# Substitutions in a minibinder for a clostridial DUF4062 protein

The target is a DUF4062 domain-containing protein from Clostridia.

Target sequence: MPKRITVYDVLISCPSDVGEYIDSIKRGVYRFNSTHGEYRGIILRTKYWKDDSFAQSGGKAQELLNQQIVETSDLAIAVFWTKFGEPTAHFASGTEEEIETMILKGKQVFLYFLDKPVSPSMMNSREYKKIANFKKKYRDKGIYSIVKDERELESRIEDGLIRYFFA

Starting binder sequence: RTLEARGTRRFAGKDKERELREALAEYGLSISELPPSDIKASPEITLSLYYDEDDDSEYVLVRGSRFAPLIRLRR

Predicted complex (target, then binder):
């Protein structure tokens, strides 16, 4: 009997300040694939706008990204750190819009807040207040995790995926 | 989507990284796009070719001990 796998697309949703941790997020997903997923016939692919979007005209950037990568994703991993992001037409940030879109469609969202120390120049009280407000709003929709650094982020992503697919 | 397996190649031993680089190049892929520390930490790496019957696309799964990215081929 030929070996078959089911592929799920995982949206990586985050503001620009999380960019240096994208590899850690991907590693959590790739470790899931190698340690648990493939044995059970499941492989996850990441979708991240810098890696997986394509040039297109005919609409606002967030609307095009929604069509290209958000709407085609099966679940999402969202990460905030020091920035909430830039407003869109209907949301206080693109990341918030992506999270709310996934939830509205009944799709799983894993939400993480990175609590890693930052230099004073990276601190912005308005951004932190937006993040705090979003935490409060999100508790009506799900449970989030706080992680102290990129190693914990990677580990918690792998653990979350294992529990979601195989618990 | 569901993919069908089409074959597997294995890389191990002293020539693992060189042979892997050459095999990836056959698919138009660069080994530099993979995590170098995880490649070194993996005693064996496999490349498994997968096929999507619905749209005739091909994928390669690059599996090591601590990573397994699935990469869509453009051909």

All structures and binding effects described here are inferred by computation, and none is measured.

## The binder's first and fourth strands

What does S65E/P69V do to the starting binder? The modelled interface improves greatly, and this becomes the parent sequence. Binder loop position 65 still only grazes target S34, and V69 rests against target Y30 as proline did. The contacts explain little, but valine suits a strand better than proline and may steady the fourth strand.

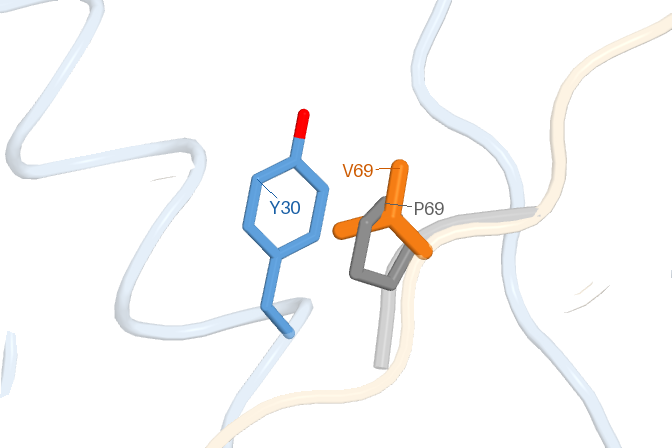
P69V beside target Y30, with the old side chain gray, the new one orange and target residues blue. Each close-up shows one of several predicted models, with close polar atoms joined by dashes; some don't hold up in repeat predictions, and the text doesn't count them.

How does A5Y/A68V/L70V compare? It ranks about level with the parent sequence, which is retained. Binder Y5 adds contact with target M1, V68 reaches target I43, and V70 covers the same residues as leucine. Binder F67 loses its backbone hydrogen bond to target S34, so gains and losses may cancel.

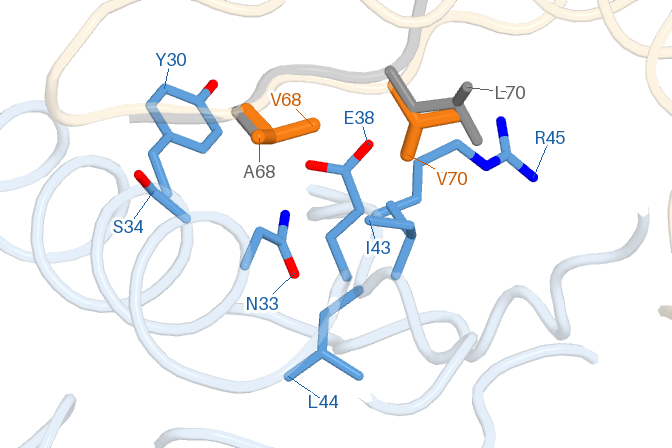
A68V and L70V near target Y30, N33, S34 and I43.

What follows from T2Y/L3K/E65I? The trial is predicted to destabilize the complex severely, and no reliable binding pose emerges. In the parent sequence, T2 lies against target R4, while L3 pairs its backbone with target I5 and packs against I5 and V7. A charged lysine on that hydrophobic patch is a plausible cause, though it is not tested alone.

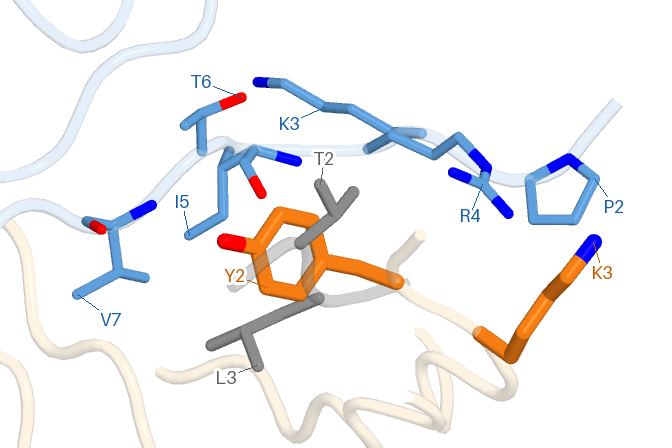
T2Y and L3K, laid onto the parent sequence's pose, near target R4, I5 and V7.

## Side chains around the strand pairing

Does A5L/K16A/Y59W change the ranking? It ranks higher, and all three substitutions are carried forward. Binder L5 keeps alanine's backbone bond and packing with target K3, and W59 replaces tyrosine against target R45. Helix position 16 makes no lasting target contact. The larger side chains may cover the long lysine and arginine chains more fully.

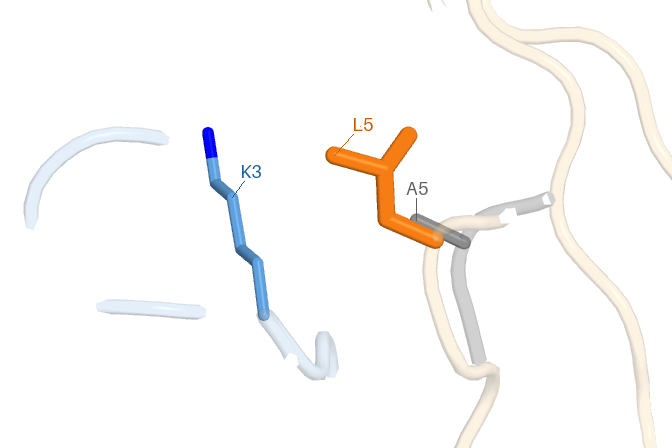
A5L beside target K3.

How does Y50A/E65K/L70Y fare? It is strongly disfavored by the calculation, which cannot place the binder with confidence. Alanine removes the second-strand ring that lay on target I5, and tyrosine brings a bulky, polar-tipped ring to where L70 met target V7 and I43. Either could disrupt the hydrophobic packing.

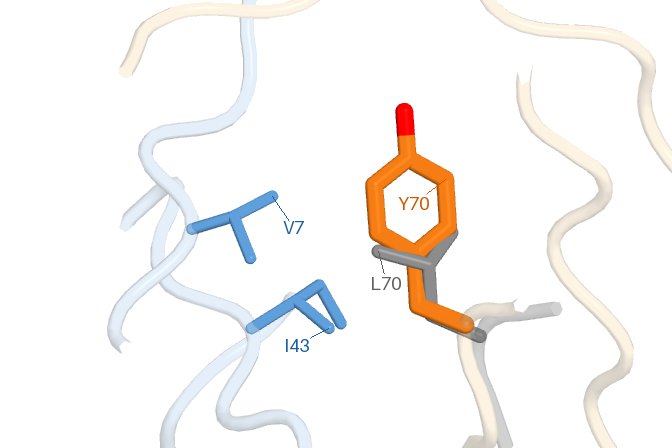
L70Y beside target V7 and I43.

What about E65Y/A68R/L70V? The modelled interface deteriorates sharply. Binder R68 gains a salt bridge to target E38 but loses the backbone bond to target Y30. Binder L61 also leaves E38, R63 loses its bond to the backbone of target S34, and R1 stops packing on target V7. Since V70 appeared in a tolerated trial, crowding by the new arginine is a likelier explanation.

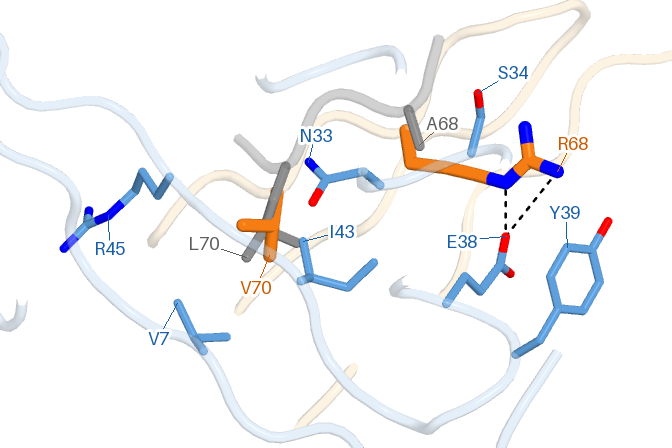
A68R and L70V near target V7, N33, S34, E38 and I43.

What happens to the first strand with R1N/E4M/L5M? The trial ranks lower. Backbone pairing survives, M5 still lies on target K3, and M4 touches target P2 as well as R4. However, the short N1 gives up arginine's packing on target V7, and methionine removes a negative charge beside R4. Both may contribute.

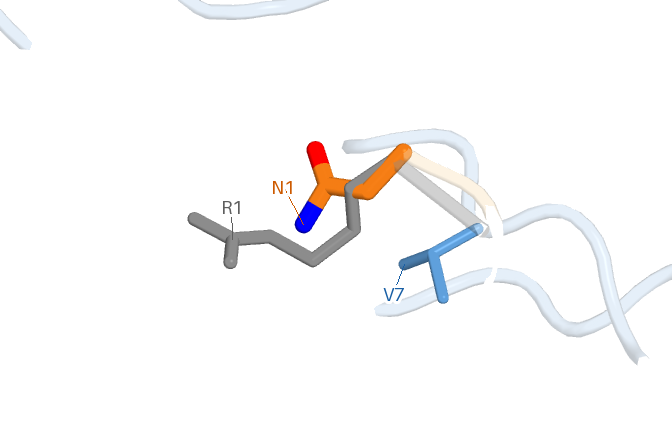
R1N beside target V7.

## The target's helical face and the binder's helices

How is R63Y/A68V judged? It is predicted to be highly damaging, leaving no dependable pose. Binder R63, on the third strand, had formed a salt bridge with target E38 and hydrogen bonds to target Y39 and the S34 backbone. Tyrosine cannot reproduce that charged network. V68 appeared in a tolerated trial, so suspicion falls mainly on position 63.

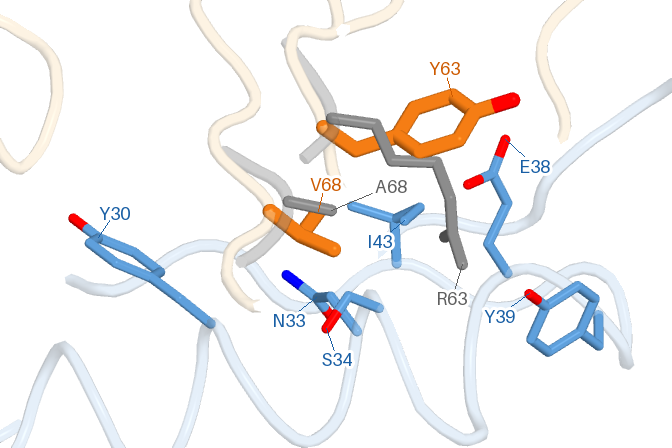
A68V and R63Y, laid onto the parent sequence's pose, near target S34, E38 and Y39.

What is the effect of E19Q/S37E/L73A? It is predicted to stabilize the complex and becomes the new parent sequence. Binder positions 19 and 37 are helical and 73 is in a loop. None touches the target consistently before or after, so contacts do not explain the gain.

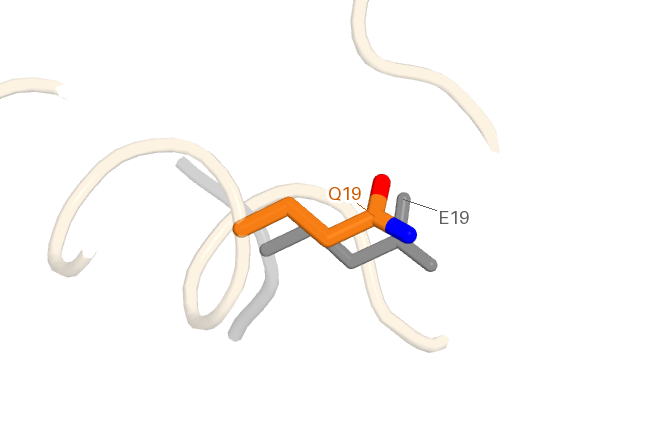
E19Q, with no target residue close enough to be drawn.

Where does L3F/E65G/L70M rank? It falls far below the parent sequence. Binder F3 keeps its backbone bond to target I5 but no longer packs on that side chain, although M70 retains target V7 and I43 and adds R45. Binder R1 loses packing on V7, and T2 and E4 lose theirs on target R4, suggesting that the ring unsettles the first strand.

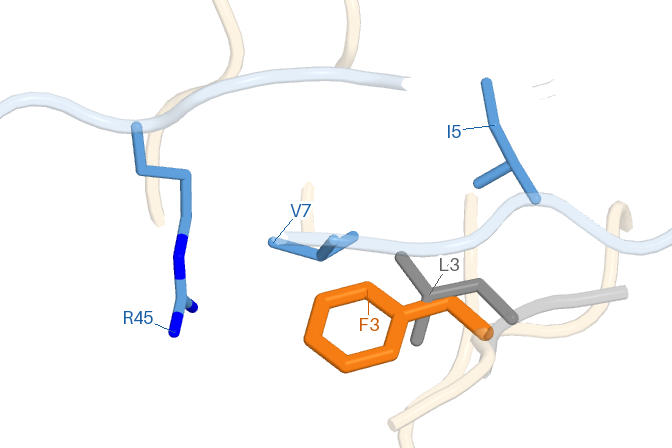
L3F near target I5, V7 and R45.

What comes of D38P/I39V/E65D? The calculation disfavors it heavily and finds no trustworthy pose. Binder D38 had only brushed target R27, E65 had grazed target S34, and I39 had no steady target contact. Those interactions hardly account for the result, but proline may distort the binder's second helix.

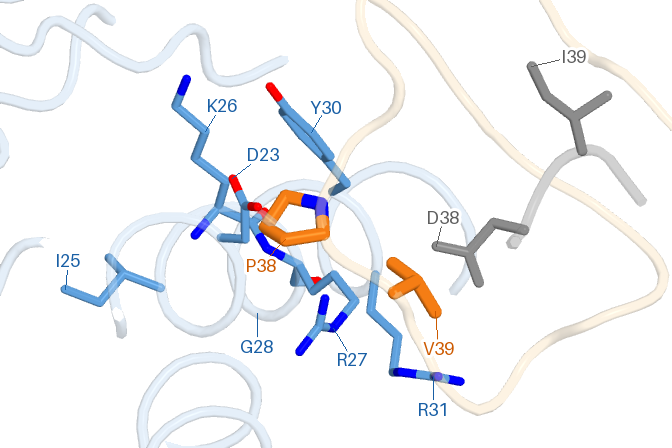
D38P and I39V, laid onto the parent sequence's pose, near target R27, Y30 and R31.

## The hydrophobic patch and the region around target E38

What does R1L/F67Y/L70D do? It is predicted to destabilize the complex greatly, and the binder's placement becomes uncertain. Binder R1 had paired with and packed on target V7, and F67 had bonded to target S34 through its backbone, which tyrosine could also do. The clearest chemical mismatch is aspartate, a charge where leucine met target V7 and I43.

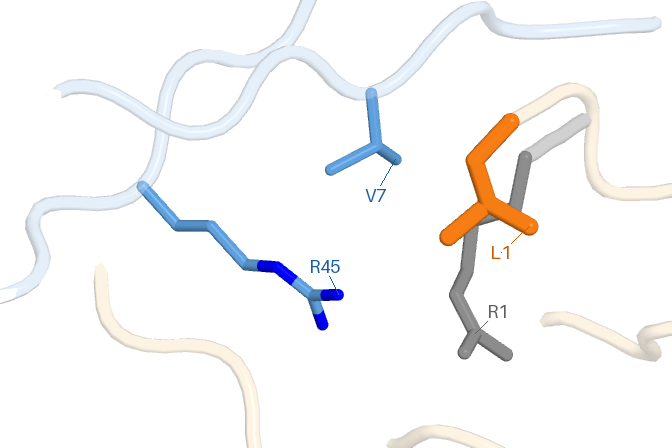
R1L near target V7 and R45.

How does the interface respond to Y50F/R63M/F67Q? The modelled interface deteriorates. Binder F50 still covers target I5, and Q67 keeps the backbone bond to target S34 while adding contact with target Y30. M63 lies against S34 and target E38 but loses arginine's salt bridge and hydrogen bonds, and binder L61 leaves E38. The missing polar network is the likeliest cost.

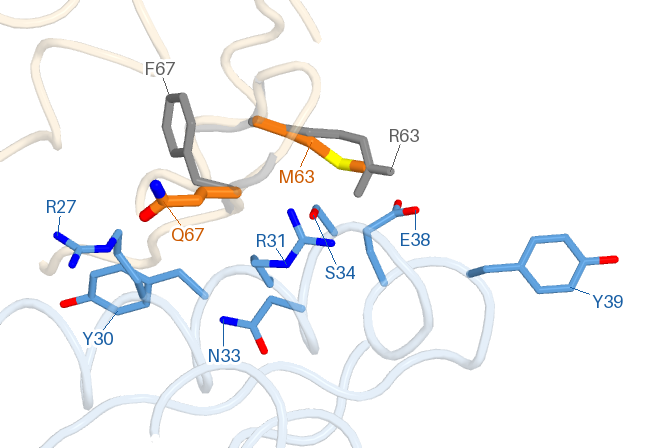
R63M and F67Q near target Y30, S34, E38 and Y39.

How does L3I/R63A/L70F perform? It ranks much lower. Binder A63 scarcely reaches target E38, and both I3 and R1 lose packing on target V7. F70 adds contact with target I5, and the backbones of binder G64 and E65 bond to target S34, but these gains apparently fail to compensate.

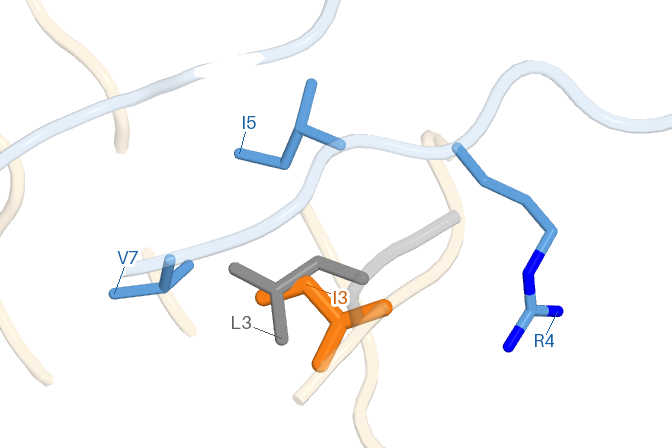
L3I near target R4, I5 and V7.

What is predicted for R63Y/A68S/L70A? The trial is strongly disfavored, with no convincing pose. It removes the binder's salt bridge to target E38, puts a hydroxyl where A68 fitted against target N33 and S34, and trims the side chain covering target V7 and I43. Their separate costs cannot be told apart.

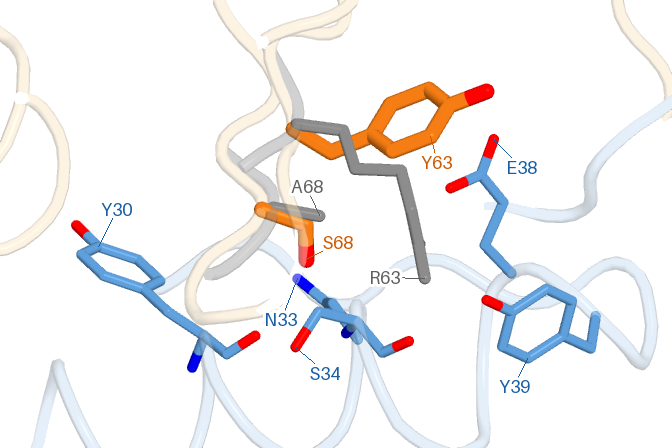
A68S and R63Y, laid onto the parent sequence's pose, near target N33, S34, E38 and Y39.

What does L3Y/A68G bring? It is predicted to be very damaging. Binder Y3 keeps leucine's contacts and adds a hydrogen bond to target R45, but R1 loses packing on target V7. G68 keeps its backbone bonds yet no longer packs against target N33 and S34. Lost packing and glycine's flexibility may outweigh the added bonding.

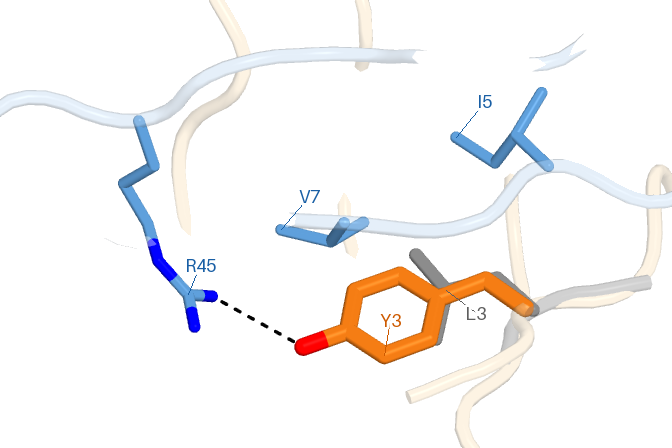
L3Y near target I5, V7 and R45.

## What the target wants

The best design combines S65E/P69V, A5L/K16A/Y59W and E19Q/S37E/L73A. It ranks far above the starting binder and has a confidently predicted interface.

Final binder sequence: RTLELRGTRRFAGKDAERQLREALAEYGLSISELPPEDIKASPEITLSLYYDEDDDSEWVLVRGERFAVLIRARR

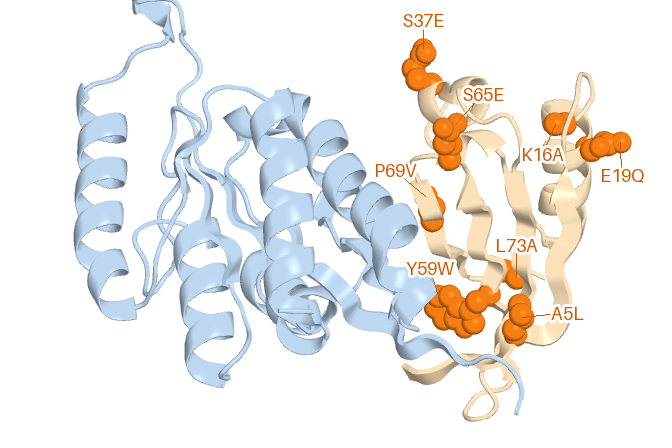
The final complex, with the target pale blue, the binder pale orange and side chains that differ from the start as orange spheres.

The predictions favor a binder whose residues 1, 3 and 5 pair through their backbones with target V7, I5 and K3, with R1 also packing on V7 and E4 forming a salt bridge to target R4. Binder L3, Y50, L61 and L70 cover the hydrophobic patch of target I5, V7 and I43. Leucine is preferred at 3, while leucine or possibly valine suits 70. Leucine at 5 and tryptophan at 59 are favored as part of one combined change.

Along the target's helical face, the calculation favors arginine at binder position 63 to engage target S34, E38 and Y39. Position 68 appears to need a small nonpolar side chain, alanine or perhaps valine, that preserves the backbone bonds to target Y30 and N33, with binder V69 resting on Y30.

The predictions argue against charges or aromatic rings at binder positions 3 and 70, replacing R63, arginine or glycine at 68, and proline in the second helix. Each of these warnings comes from combined substitutions, so the blame on any single residue remains an inference.